# Shaping a minibinder against a clostridial thioredoxin

The target is a thioredoxin from Clostridia, a member of a family of small proteins that carry out thiol–disulfide exchange.

Target sequence: MSKVVELTKENFEAEVLKAEGLVMVDFWSQKCEPCKALMPSVHELVEKNEGKAKFCSLDTTNNKRLAINQKVLGLPTIAFYKNGEKIAELVKDFAIEDVQAKLNELA

Starting binder, a 74-residue minibinder with three helices: QELSFEELVNEFRKSMKEYNELNFGEDIEKEIDELFKEEFGFSPDEKGSKKEKKAIKKEIKKLKKLIKKSKKNQ

The site centres on a target helix bearing Lys64, Arg65, Ala67, Ile68 and Asn69. Target loops add Thr60, Thr61, the stretch from Lys71 to Leu75, and Lys9, Ser29, Lys31 and Lys92.

All structures and effects here are computed predictions, and no binding was measured. Mutations are always in the binder. Each variant is built on and compared with the current lead, initially the starting design.

## The end of helix 1 and its neighbours

Problem: Binder Asn23 packs against target Leu73 and Gly74 and makes a backbone hydrogen bond with Leu75, while binder Phe24 rests on target Val72 and Leu75. What does p.Asn23Tyr/p.Phe24Val do?

Solution: The pair is predicted to be harmless, and the lead stays. Tyr23 keeps the backbone bond, hydrogen-bonds to target Thr60 and packs against Ala67, Val72, Gly74 and Leu75, whereas Val24 reaches only Leu75. The larger residue may make up for the smaller.

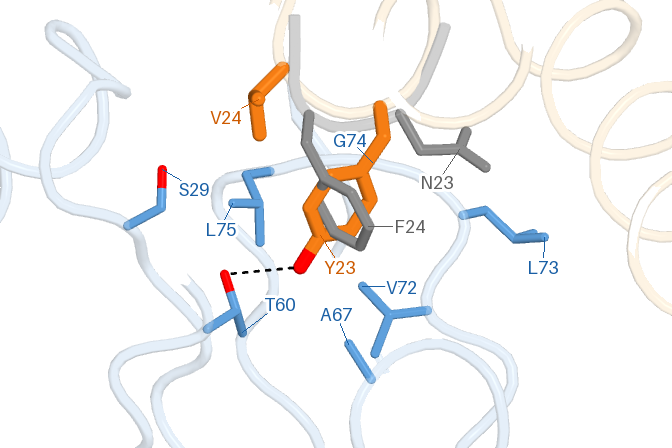
The site of p.Asn23Tyr/p.Phe24Val with target Thr60, Ala67 and Val72 to Leu75; in close-ups, old side chains are gray, new ones orange and target residues blue. Each close-up shows one of several predicted models, with close polar atoms joined by dashes; the text follows the consensus of the predictions, so the two can differ.

Problem: Ile28, in the binder loop after helix 1, lies against target Lys64. How does p.Ile28Tyr fare?

Solution: The predicted effect is negative, and the variant cannot be placed reliably on the target. A long aromatic side chain may not fit beside the lysine.

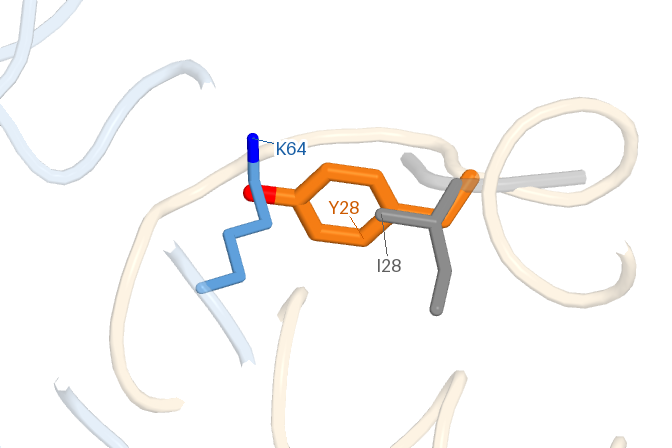
Mutation p.Ile28Tyr beside target Lys64.

## Helix 2 and the binder's tail

Problem: Binder Glu39, on helix 2, packs against target Arg65 and forms a salt bridge with it. What follows from p.Glu39Arg?

Solution: The mutation is predicted to destabilize the complex, and no dependable binding mode emerges. Replacing an attractive charge pair with two facing arginines is the likely cause.

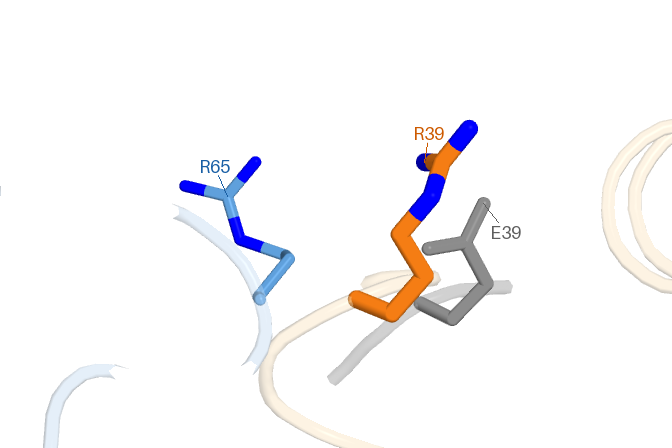
Mutation p.Glu39Arg beside target Arg65.

Problem: Binder Leu22, on helix 1, grazes target Lys92, and Leu35, on helix 2, has no consistent target partner. What is expected of p.Leu22Ala/p.Leu35Phe?

Solution: This variant is expected to be a weaker binder, with an uncertain position on the target. The original contacts do not explain why, though either mutation might disturb the binder's own packing.

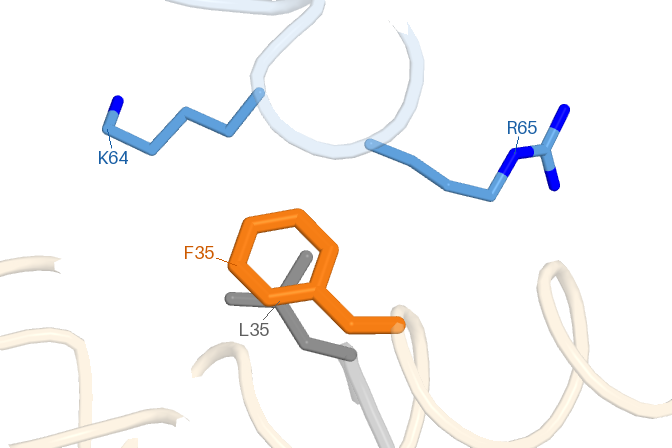
Mutation p.Leu35Phe with target Lys64 and Arg65.

Problem: Gln74, the binder's terminal residue, only brushes target Lys92. Does p.Gln74Glu matter?

Solution: The predicted effect is neutral, so the lead is unchanged. Glu74 just skims target Asp93, and the tail is probably too peripheral for its charge to count.

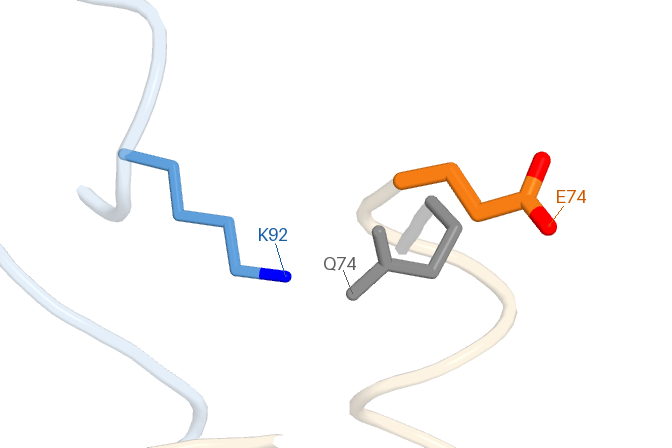
Mutation p.Gln74Glu near target Lys92.

## Across from target Lys64 and Leu75

Problem: Binder Asn23 lies along the target's Leu73–Leu75 loop, and binder Glu26 touches target Lys31 and forms a salt bridge with Lys64. What happens with p.Asn23Val/p.Glu26Asp?

Solution: The pair is predicted to stabilize the complex greatly, and this variant becomes the current lead. Val23 packs against target Val72, Leu73 and Gly74, without the backbone bond to Leu75. Asp26 keeps the salt bridge and also packs against Lys64, while binder Phe24 shifts from target Val72 toward Thr60 and Lys64. A nonpolar side chain plausibly suits the hydrophobic loop, and a shorter acid may sit closer to the lysine, but their contributions cannot be separated.

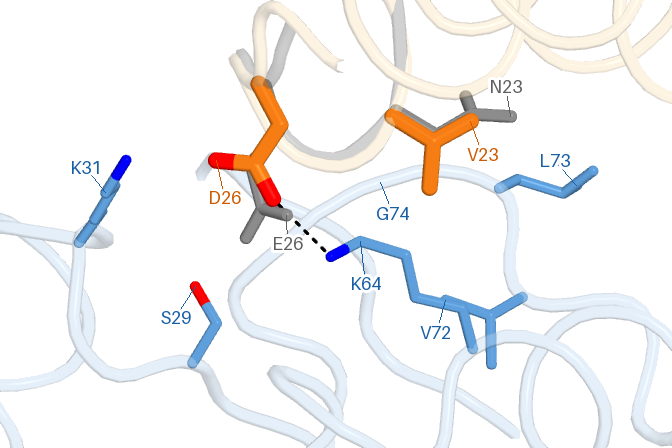
Mutations p.Asn23Val/p.Glu26Asp with target Lys31, Lys64 and Val72 to Gly74.

Problem: Binder Phe24 now contacts target Thr60, Lys64, Ala67 and Leu75. Binder Ser70, on helix 3, packs against target Leu73 and hydrogen-bonds to its backbone. What does p.Phe24Tyr/p.Ser70Thr bring?

Solution: The predicted effect is strongly negative, leaving no trustworthy model of the complex. Either the added hydroxyl or the added methyl could crowd a close fit.

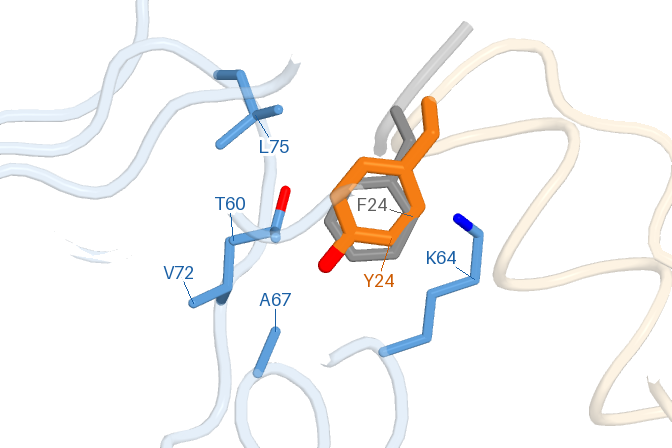
Mutation p.Phe24Tyr among target Thr60, Lys64, Ala67, Val72 and Leu75.

Problem: Binder Asp26 meets target Lys64 through packing and a salt bridge. How does p.Asp26Trp compare?

Solution: It is predicted to be harmful. Trp26 spreads over target Thr60, Thr61 and Lys64, but the salt bridge is gone, and binder Leu63 leaves target Ile68. The extra surface apparently cannot replace the charge pair.

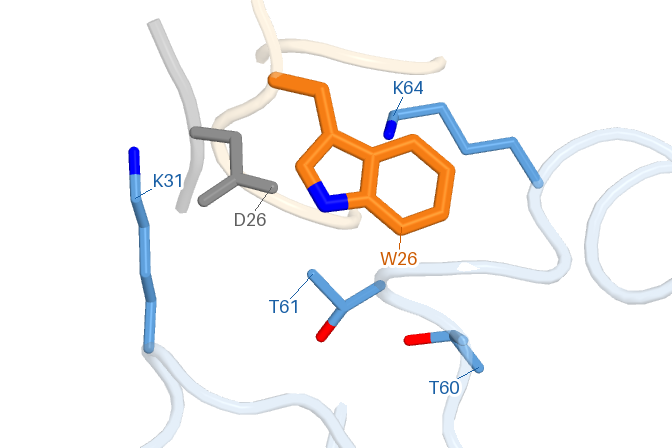
Mutation p.Asp26Trp with target Lys31, Thr60, Thr61 and Lys64.

Problem: Binder Phe24 sits among target Thr60, Lys64, Ala67 and Leu75. What is the effect of p.Phe24Leu?

Solution: The variant is expected to be a stronger binder and takes over as the current lead. Leu24 keeps the same partners, binder Ile28 regains contact with target Lys64, and binder Glu31 forms a salt bridge to that lysine. The smaller side chain may fill the pocket while letting its neighbours approach.

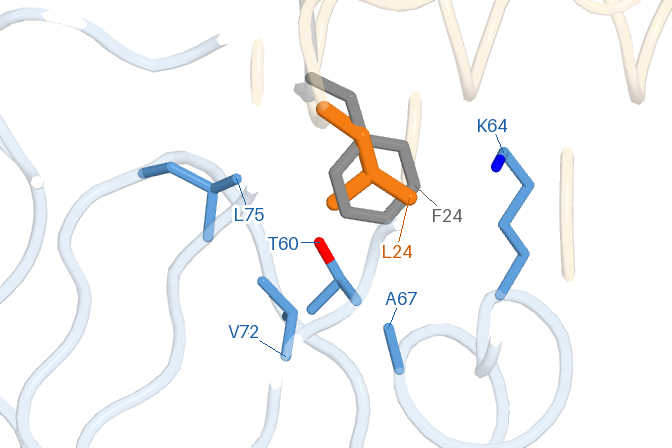
Mutation p.Phe24Leu among target Thr60, Lys64, Ala67, Val72 and Leu75.

## Along helix 1

Problem: Binder Phe5, early in helix 1, makes no lasting contact with the target. What does p.Phe5Trp change?

Solution: It is predicted to be harmless and is not carried forward. Trp5 also stays clear of the target, which probably explains the indifference.

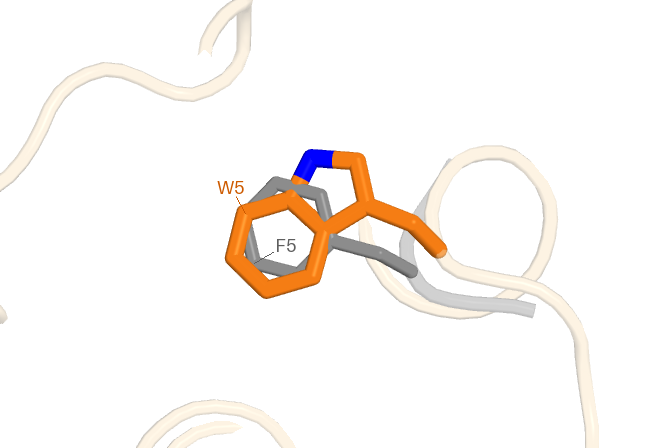
Mutation p.Phe5Trp, with no target residue close enough to draw.

Problem: Binder Val23 packs against target Val72 and Leu73. What comes of p.Val23Pro?

Solution: Proline is predicted to destabilize the complex severely, and the binder has no convincing placement. Lacking a backbone NH, it probably distorts the end of helix 1, which also carries Leu24.

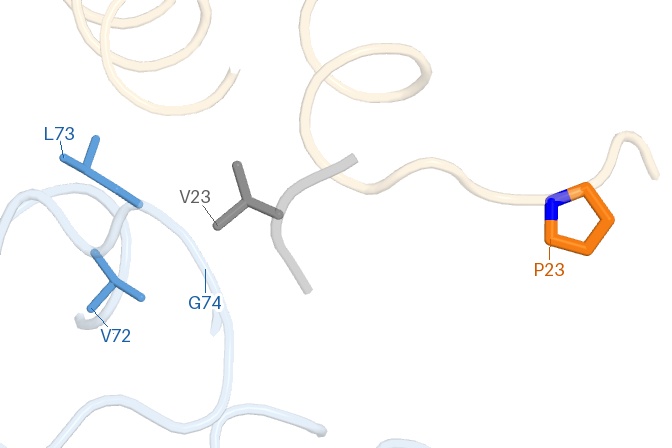
Mutation p.Val23Pro, overlaid on the lead's pose, with target Val72, Leu73 and Gly74.

## Helices 1 and 3 against the target helix

Problem: Binder Glu59, on helix 3, makes only glancing contact with target Ile68. What does p.Glu59Asp do?

Solution: The mutation is predicted to be helpful, giving a new current lead. Asp59 forms a salt bridge with target Arg65, so the shorter side chain seems to position the same charge better. This appears to outweigh binder Lys62 now lying near the like-charged arginine.

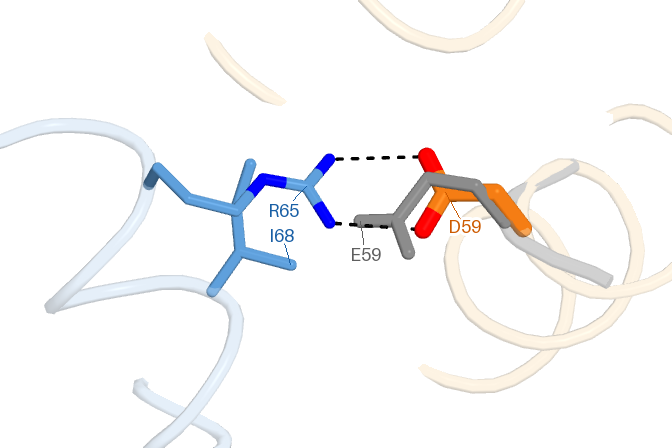
Mutation p.Glu59Asp with target Arg65 and Ile68.

Problem: Binder Asn20 packs against target Lys64. Binder Lys62 lies near target Arg65 and hydrogen-bonds to Asn69. How does p.Asn20Asp/p.Lys62Gln fare?

Solution: The pair is predicted to be very harmful, with no reliable bound arrangement. Charge alone would seem to favor both mutations. Partly burying an acid or losing the bond to Asn69 could be responsible, but neither mutation is tested alone.

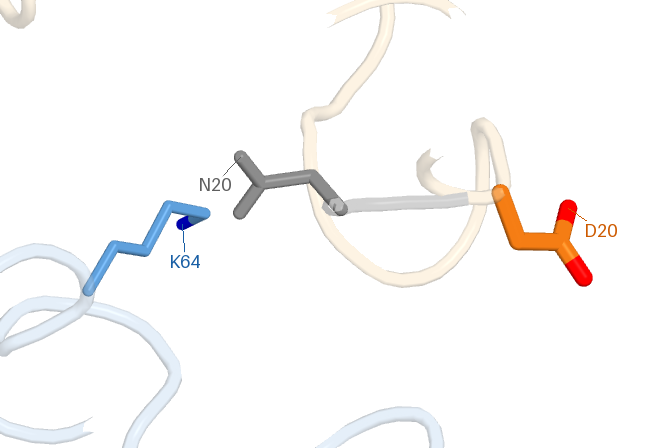
Mutation p.Asn20Asp, overlaid on the lead's pose, beside target Lys64.

## Helix 3 at the target loop, and helix 1

Problem: Binder Leu66, on helix 3, packs against target Ile68, Lys71 and Leu73. What is expected of p.Leu66Phe?

Solution: A much weaker binder is expected. Phe66 touches the same residues, so the contacts alone do not explain the loss. The flat ring may fit this hollow less well than leucine.

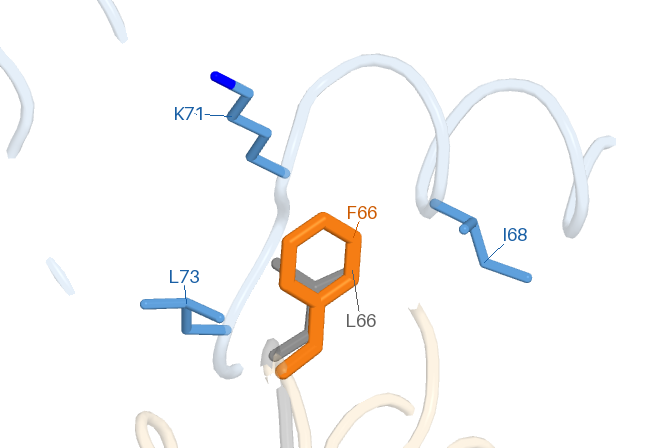
Mutation p.Leu66Phe with target Ile68, Lys71 and Leu73.

Problem: Binder Phe5 still has no regular target partner. What does p.Phe5Trp do in the current lead?

Solution: Again the predicted effect is neutral, and the lead stays. Trp5 remains outside the interface.

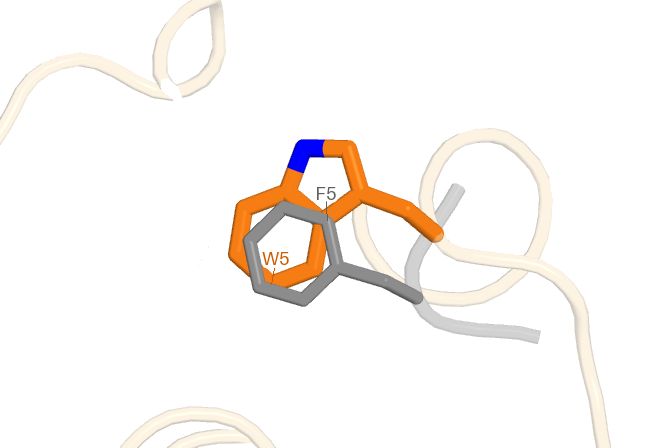
Mutation p.Phe5Trp, with no target residue in range.

Problem: Binder Leu66 is flanked by target Ile68, Lys71 and Leu73. What follows from p.Leu66Lys?

Solution: The predicted effect is sharply negative. Lys66 keeps Ile68 and Lys71 but loses Leu73, and binder Lys62 gives up its hydrogen bond to target Asn69. A positive charge probably sits badly on this greasy patch beside a target lysine.

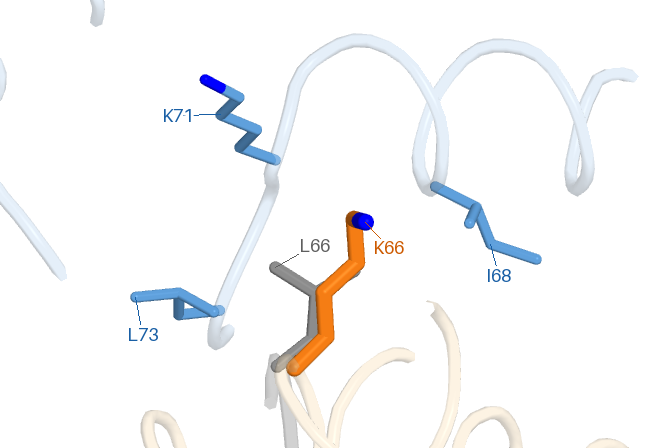
Mutation p.Leu66Lys with target Ile68, Lys71 and Leu73.

Problem: Binder Leu66 spans that same patch, and binder Asn73 lightly touches target Leu73. What happens with p.Leu66Asp/p.Asn73Gly?

Solution: This variant is predicted to destabilize the complex heavily. Asp66 reaches only target Leu73, and Gly73 has no persistent contact. Lost hydrophobic packing would fit the other results at position 66, although glycine may also loosen the helix end.

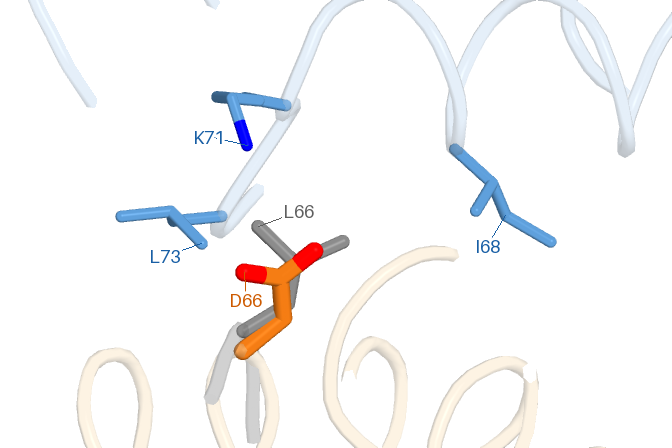
Mutation p.Leu66Asp with target Ile68, Lys71 and Leu73.

Problem: Binder Asn20, on helix 1, rests against target Lys64. What does p.Asn20Leu do?

Solution: It is predicted to be harmful. Leu20 still touches Lys64, and binder Leu35 joins it, but binder Ile28 loses that lysine and Leu24 loses target Thr60. The bulkier side chain may displace its neighbours.

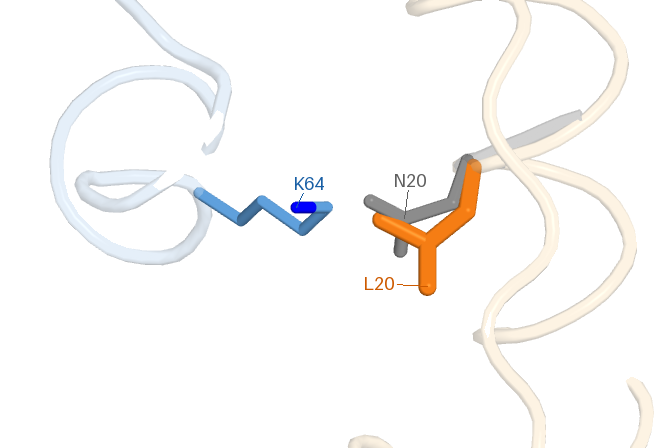
Mutation p.Asn20Leu beside target Lys64.

## What this target wants

The best design carries p.Asn23Val/p.Phe24Leu/p.Glu26Asp/p.Glu59Asp. It is expected to be a much stronger binder than the start, and its interface is modelled with confidence.

Final sequence: QELSFEELVNEFRKSMKEYNELVLGDDIEKEIDELFKEEFGFSPDEKGSKKEKKAIKKDIKKLKKLIKKSKKNQ

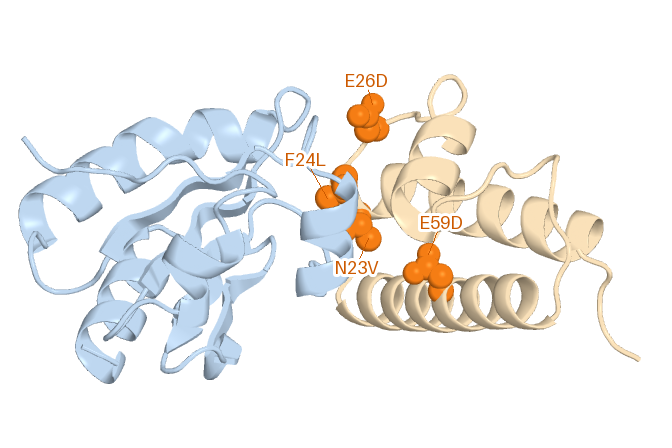
The final complex, with the target pale blue, the binder pale orange and the side chains that differ from the start as orange spheres.

The predictions favor modestly sized nonpolar side chains on the target's hydrophobic surface. Binder Val23 lies against target Val72 and Leu73, and Leu24 sits among Thr60, Lys64, Ala67 and Leu75. Binder Leu66, which covers target Ile68, Lys71 and Leu73, outperforms every replacement tried. Binder Met16, Tyr19 and Leu63 also cover target Ile68, while Tyr19 and Ser70 hydrogen-bond to the target loop's backbone, though none of these is tested alone.

Around that core, the predictions favor well-placed acids facing the target's basic residues. Binder Asp26 pairs with target Lys31 and Lys64, Glu31 with Lys64, Glu38 with Lys9, and Glu39 and Asp59 with Arg65. Binder Asn20 and Ile28, both against target Lys64, look best left alone.

They disfavor proline at binder position 23, bulky rings at 26, 28 and 66, charge at 66, leucine at 20 and arginine at 39. The mutations tried at outlying positions 5 and 74 make no appreciable predicted difference.